# Editing a minibinder against YbaQ

A lone tryptophan sits among leucines, isoleucines and phenylalanines on a largely helical patch of YbaQ, a putative bacterial transcriptional regulator. An 89-residue minibinder was set against that patch, facing it with helix 1, helix 4 and the loop before helix 4.

Target: MSETDTRVSHPGLILKASFMDPLGISINRLARLIHVPPNRISAIVNGKRAITADTALRLERFFGIAAKNWMHLQADYDLDVERRESWLKIAASITPGNKKA

Starting binder: MSKKEYLEEAAKKYLEAAKFLLKYAKKRYGNEKILEIMEKVFESGKEGDYEAWLKALEELEKEDDDKGFFYDAFKFLFEKYFELKKELQ

The two are predicted to dock like this:
């Protein structure tokens, strides 16, 4: 199978595939265990909602993965999406400050 | 399903989770040195070579600059995998 998709995956996919699935933890169960509404977890795992600092700290407590590392994954995703969608417009509108005339 | 078969299936899920993580890293880093180290972590862990796995994991910790996610995640997944494999002995 071709691995042609170079887009950064939403960190919710990693939460689901690499943590929830092997542990057998459902959306509803994780939500109860970390004291958040189930629709927050659902939205995160479906890529509709960012992992915020509050959620990252709860994930750190439960899984032992540092909150900053969840935030780094989210930042990588956010930058990948924004670069793909907006970079040409951003670059066209801003003169680099490190260039000399 | 026997207890042995159940434990083997559970261990397979942790390997599949680690394989997914490696696939994600490949898309993120391409052919960078850190990917080679992650591949060593995965293969030594899969083979059950704990000493080689620990050395590779320590190497990953040193190369994973301002991102400790992969170190943390591979450590988490393979420690669970090793626990299950030990029960099978």
């Amino acid at each position: 199978m071709s691995e042609t998709d170079t887009r950064v995956s939403h960190p919710g996919l990693i939460l689901k595939a690499s943590f929830m699935d092997p542990l057998g933890i459902s959306i509803n169960r994780l939500a109860r265990l970390i004291h958040v509404p189930p629709n927050r977890i659902s939205a995160i795992v479906n890529g509709k909602r960012a992992i915020t600092a509050d959620t990252a700290l709860r994930l750190e407590r439960f899984f032992g993965i540092a909150a900053k590392n969840w935030m780094h994954l989210q930042a990588d995703y956010d930058l990948d999406v924004e670069r793909r969608e907006s970079w040409l417009k951003i670059a066209a509108s801003i003169t680099p400050g490190n260039k000399k005339a | 399903m026997s207890k042995k078969e159940y434990l083997e299936e559970a261990a397979k899920k942790y390997l599949e989770a680690a394989k997914f993580l490696l696939k994600y890293a490949k898309k993120r880093y391409g052919n960078e040195k850190i990917l080679e180290i992650m591949e060593k972590v995965f293969e030594s862990g899969k083979e059950g070579d704990y000493e080689a796995w620990l050395k590779a994991l320590e190497e990953l910790e040193k190369e994973d600059d301002d991102k400790g996610f992969f170190y943390d995640a591979f450590k988490f997944l393979f420690e669970k995998y090793f626990e299950l494999k030990k029960e099978l002995q």

All structures and binding outcomes here were computed, and none was measured. A script chose the edits, always in the binder, and each variant was built on and compared with the incumbent, the best design so far.

## K67R and F76I

Loop residue K67 grazed target N69 and H72, while F76 in helix 4 packed on target F19 and F63. Introducing these edits decreased predicted affinity. R67 gained a backbone hydrogen bond to target N69, but I76 shifted to target G64 and I65. Losing the aromatic contacts may have outweighed the new bond.

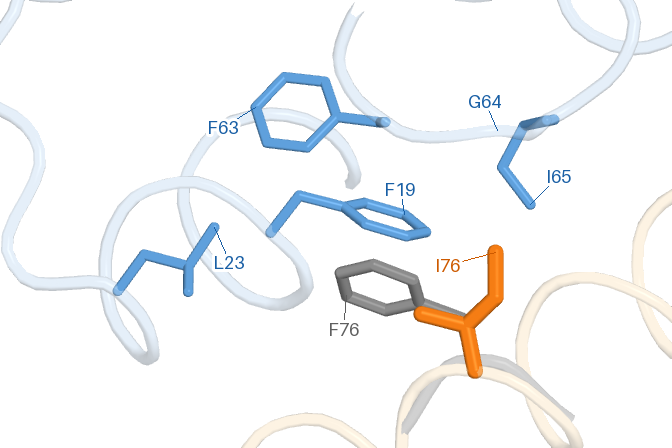
F76I near target F19, F63 and I65, with the old side chain gray, the new one orange and target residues blue. Dashes in these pictures mark polar contacts in a single prediction; a bond that most other predictions lack is treated as absent in the text.

## K67S and F69A

Beside the lightly engaged K67, F69 in helix 4 nestled among target I14, F19, I65, N69, W70 and L73. This variant was expected to bind far more weakly than the incumbent. No reliable pose emerged, probably because alanine left that hydrophobic pocket empty.

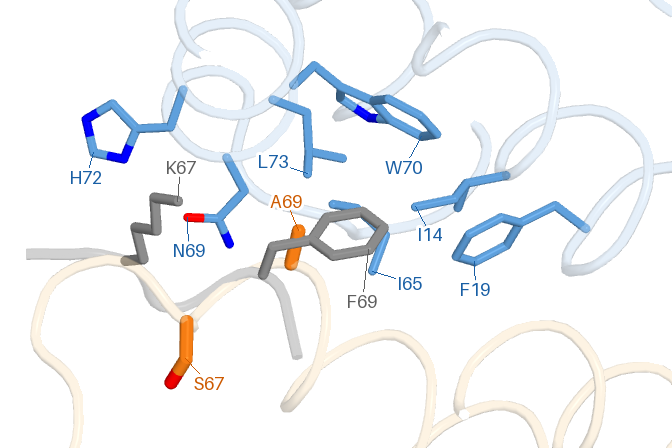
F69A and K67S near target F19, W70 and H72.

## Y14F and F20Y

In helix 1, Y14 lay on target P22 and L23, and F20 on target L13, I14 and A17. These edits left modelled binding about as it was, and were not kept. F14 held both contacts, and Y20 all but target L13. Retaining both rings presumably preserved most of the packing.

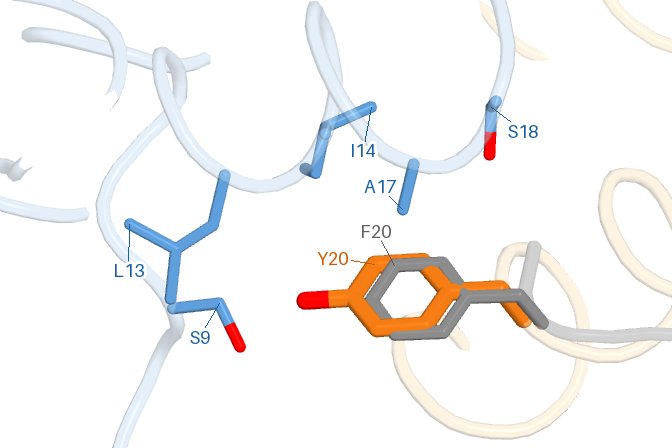
F20Y near target L13, I14 and A17.

## A17G and R28Y

In helix 1, A17 packed on target S18 and P22 and hydrogen-bonded to S18 through its backbone. R28 formed a salt bridge with target D76. With both edits made, predicted recognition improved, giving a new incumbent. G17 kept the backbone bond. Y28 hydrogen-bonded to target D76 and packed on it and L73, which binder F70 now reached too. The ring may have helped by combining polar and hydrophobic contact.

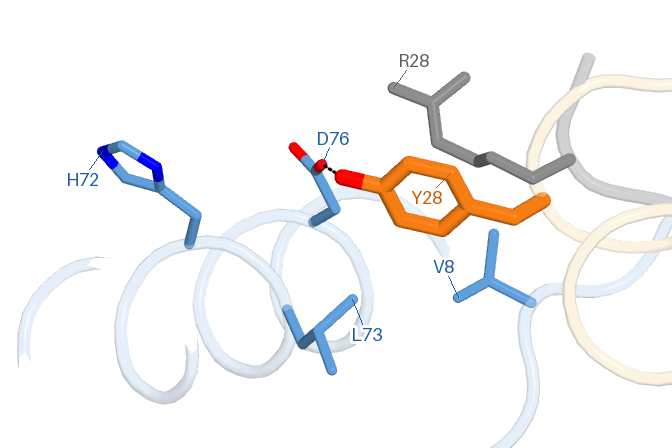
R28Y near target L73 and D76.

## F20I, D72R and K80Q

F20 covered target L13, I14 and A17. In helix 4, D72 touched target I65 and hydrogen-bonded to N69, while K80 rested on target L23. For this variant, computed binding strength shrank sharply. The complex had no dependable pose, leaving the lost ring and reversed charge as suspects.

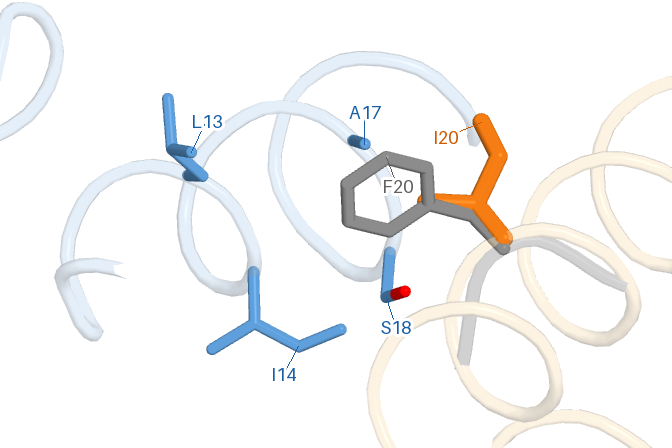
F20I overlaid on the earlier design's pose, near target L13, I14 and A17.

## Y24L and K27E

Y24 in helix 1 packed on target S9, P11 and I14 and bonded to the S9 backbone. K27 also hydrogen-bonded to target S9. Given these edits, the binder was predicted to bind much worse. L24 lost the bond and target P11, and Y28 lost its bond to target D76. E27's new contacts with target V8 and S9 apparently could not compensate.

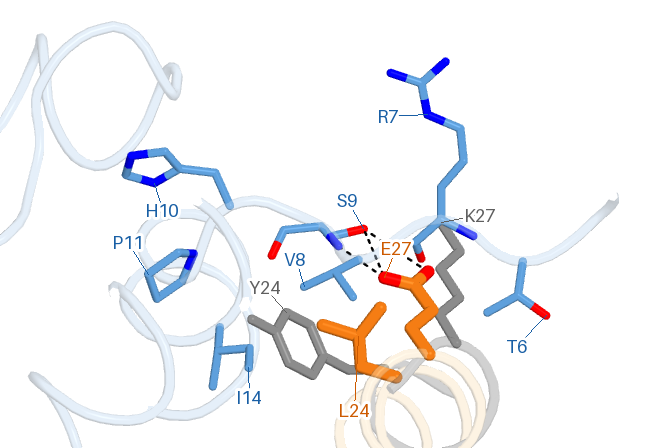
K27E and Y24L near target V8, S9 and P11.

## F20Y and L21V

F20 sat on target L13, I14 and A17, and neighbouring L21 on target I14. Introducing this pair increased predicted affinity, and it became the incumbent. Both residues kept their partners, while Y24 gained target L73 and L77 gained target P22. Since F20Y had been neutral alongside Y14F, the smaller valine may have helped the helices settle, though it was never tested alone.

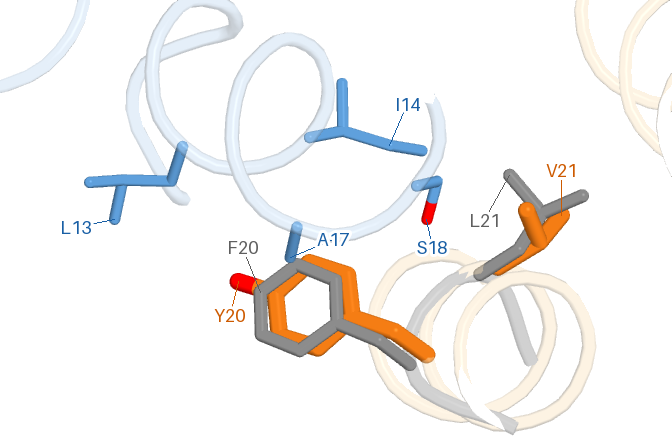
F20Y and L21V near target L13, I14 and A17.

## V21N, K27F and A73W

V21 packed on target I14, K27 skimmed the target's N-terminal loop, and A73 in helix 4 brushed target F19 and I65. The variant was expected to show much weaker binding. No credible pose was found. Tryptophan may have crowded the interface, and asparagine is a poor partner for isoleucine.

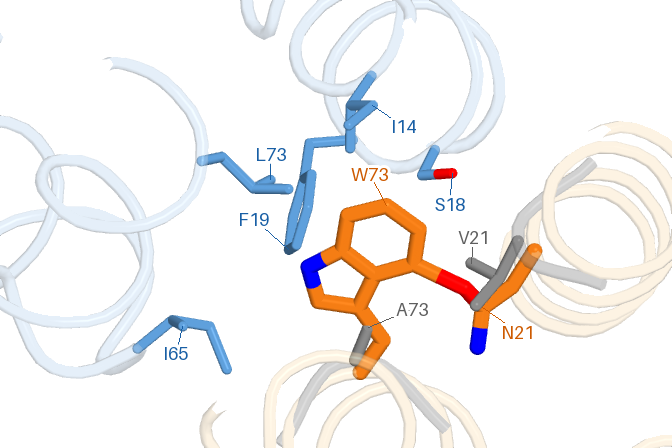
A73W and V21N near target I14, F19 and I65.

## G17L and K27R

G17 made its backbone bond to target S18, and K27 lay loosely by target S9. These edits greatly weakened modelled binding. The pose became uncertain, plausibly because leucine needed room where the backbone approached the target closely.

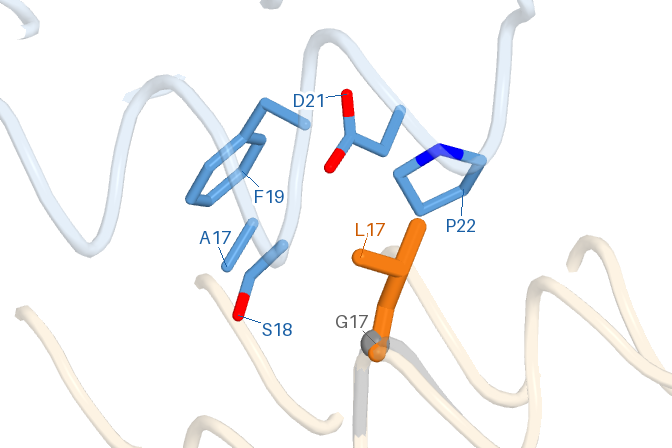
G17L overlaid on the earlier design's pose, near target S18 and P22.

## Y20R and Y28I

Y20 covered target L13, I14 and A17, while Y28 engaged target L73 and D76. With both replaced, predicted recognition deteriorated badly. R20 retained only target A17, I28 hardly reached target D76, and helix 4 lost packing too. Neither side chain seemed able to replace a broad ring.

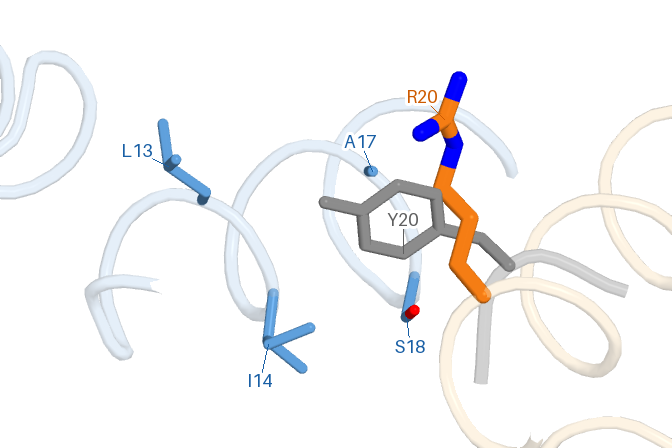
Y20R near target L13, I14 and A17.

## K67Q and F70N

K67 lightly touched target N69, H72 and D76, and F70 in helix 4 packed on target L73. For this variant, computed binding strength fell steeply. Q67 engaged all three neighbours more closely, but N70 made no lasting contact. Losing hydrophobic cover over target L73 was the likelier cause.

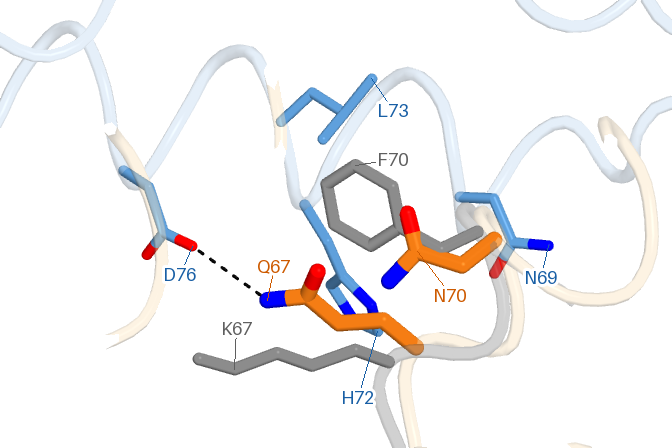
K67Q and F70N near target H72, L73 and D76.

## G17I and A73L

G17 bonded to target S18, and A73 only just reached target F19 and I65. Given these edits, the binder was predicted to bind far worse. No trustworthy pose remained, which again suggested little room at one or both positions.

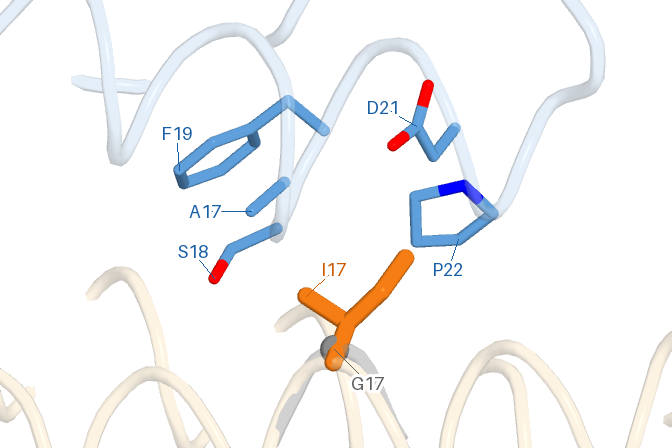
G17I overlaid on the earlier design's pose, near target S18 and P22.

## D72K and L77E

D72 met target I65 and N69, and L77 in helix 4 packed on target S18 and P22. Introducing these edits cut predicted affinity drastically. The pose was unresolved. Lysine could not accept a hydrogen bond as aspartate can, and glutamate put charge on a packing surface, so either could have been responsible.

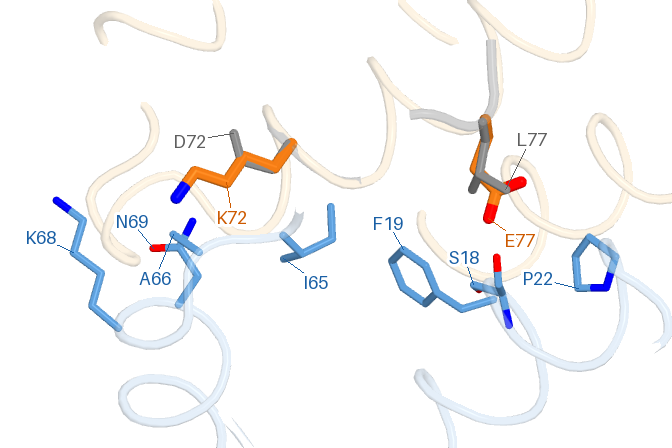
D72K and L77E overlaid on the earlier design's pose, near target S18, P22 and N69.

## K13M and Y29N

K13 in helix 1 rested on target P22, while loop residue Y29 had no regular target contact. The variant was expected to bind much more weakly. It gave no convincing pose, and the contacts did not explain why.

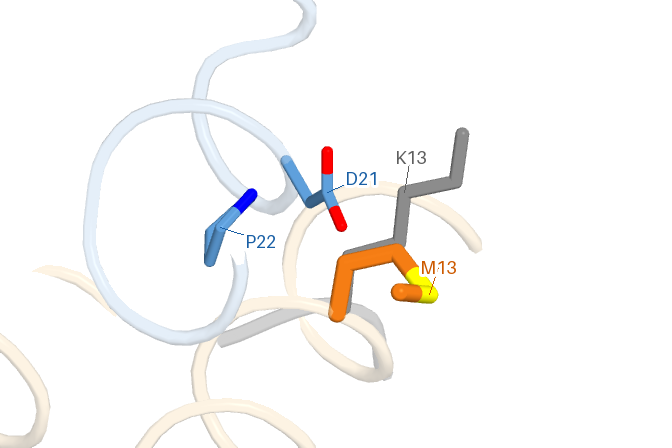
K13M overlaid on the earlier design's pose, near target D21 and P22.

## K27G, G30S and D72E

K27 skimmed the target's N-terminal loop, G30 sat in a binder loop without steady target contact, and D72 met target I65 and N69. Together, the edits strengthened modelled binding and were carried forward. E72 kept both partners and added a hydrogen bond to the target A66 backbone, while G27 and S30 contributed little or no contact. Glutamate's longer reach was a plausible reason, though it was not isolated.

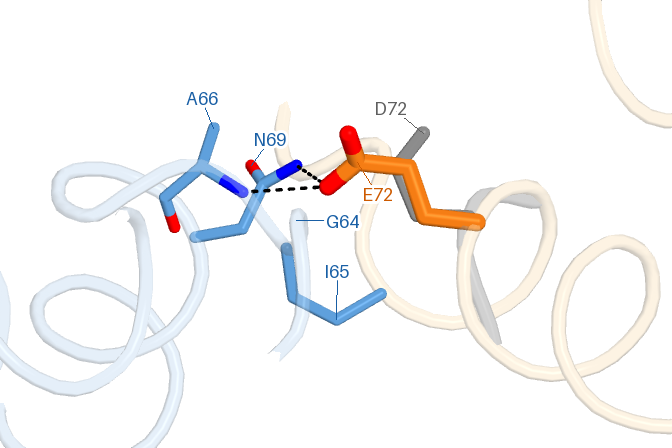
D72E near target I65, A66 and N69.

## G27A and F76M

G27 grazed target T6, R7 and V8, and F76 packed on target F19 and F63. With these edits, predicted recognition deteriorated severely. A27 brushed only target R7, M76 lost target F63, and K80 slipped off target L23. As with isoleucine, removing the ring at 76 seemed costly.

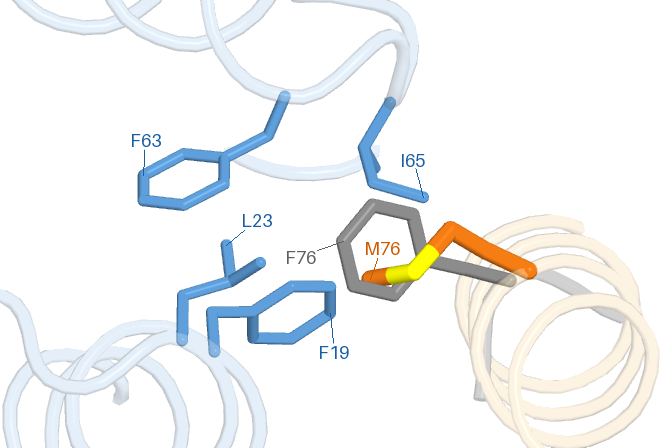
F76M near target F19 and F63.

## Y14F and D66S

Y14 lay on target P22 and L23, and loop residue D66 scarcely touched target H72. For this variant, computed binding strength persisted, and the incumbent stayed. Both replacements kept the same contacts, suggesting that neither the hydroxyl nor the charge mattered much.

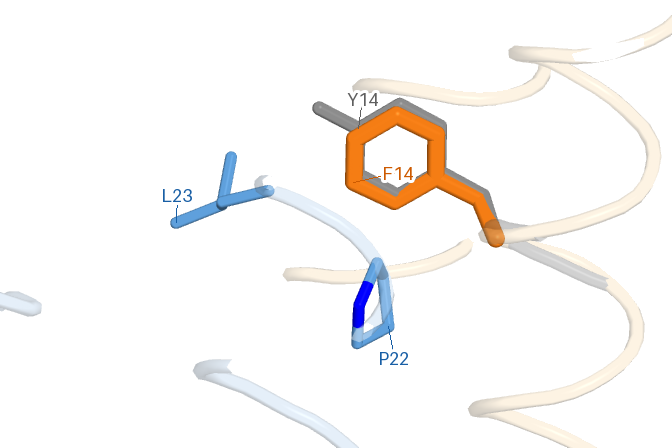
Y14F near target P22 and L23.

## Y14F and G68L

Y14 again started on target P22 and L23, with loop residue G68 just reaching target N69. Given these edits, the binder was predicted to bind about equally well, and they were not kept. F14 and L68 held similar contacts. Y28 and K67 each lost a hydrogen bond, perhaps offset by Y24 packing on target H10.

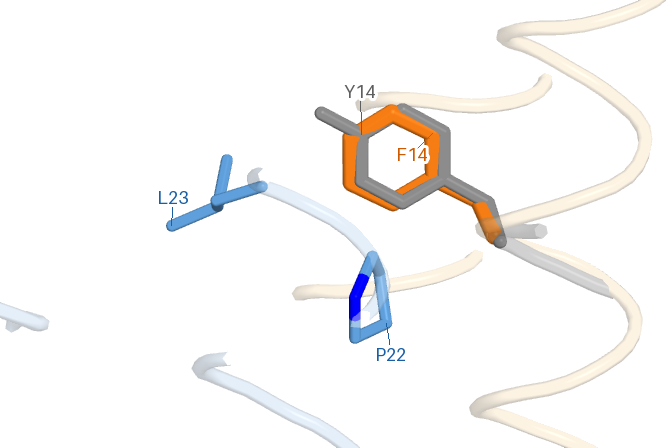
Y14F beside target P22 and L23.

## Y20V and Y28F

Y20 covered target L13, I14 and A17. Y28 packed on target V8, L73 and D76 and hydrogen-bonded to D76. Introducing these edits greatly decreased predicted affinity. V20 kept only target A17, and V21 lost target I14. F28 still packed but lacked the bonding hydroxyl. Since the previous variant had tolerated losing that bond, the missing ring at 20 probably mattered more.

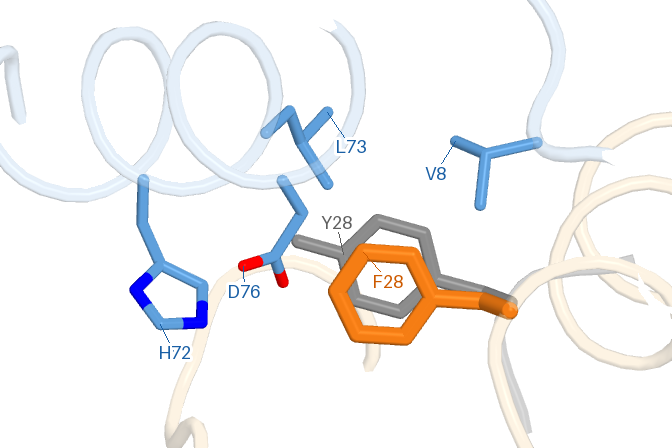
Y28F near target H72, L73 and D76.

## What YbaQ wants from a binder

The best design carried A17G, F20Y, L21V, K27G, R28Y, G30S and D72E. It had a confidently modelled interface and was predicted to bind far better than the start.

Final binder: MSKKEYLEEAAKKYLEGAKYVLKYAKGYYSNEKILEIMEKVFESGKEGDYEAWLKALEELEKEDDDKGFFYEAFKFLFEKYFELKKELQ

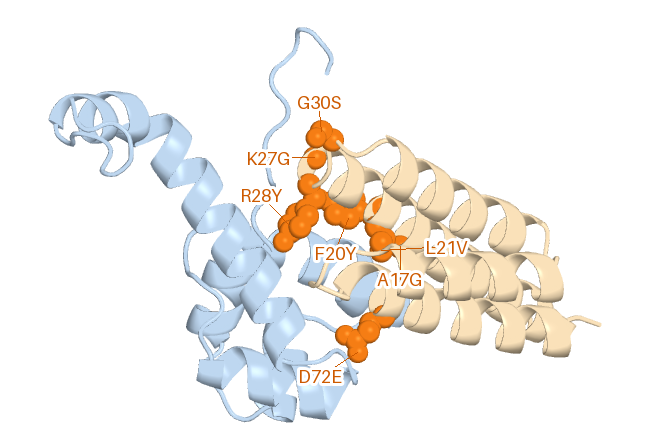
The final complex, with the target pale blue, the binder pale orange and side chains that differ from the start as orange spheres.

The predictions favor a binder with an aromatic face: F69 in the pocket by target W70, F76 on target F19 and F63, F70 on target L73, and a ring at 20 over target L13 and I14. Tyrosines at 24 and 28 add packing and hydrogen bonds to target S9 and D76, while either tyrosine or phenylalanine serves at 14.

Around those rings, they favor small residues at 17 and 73, hydrophobic ones at 21 and 77, and an acid at 72, where glutamate reaches target A66 and N69. Binder loop positions 66 and 68 appear tolerant. Because edits always came in groups, each preference is an inference, but the predictions argue against removing the rings, adding bulk at 17 or 73, or placing a positive charge at 72.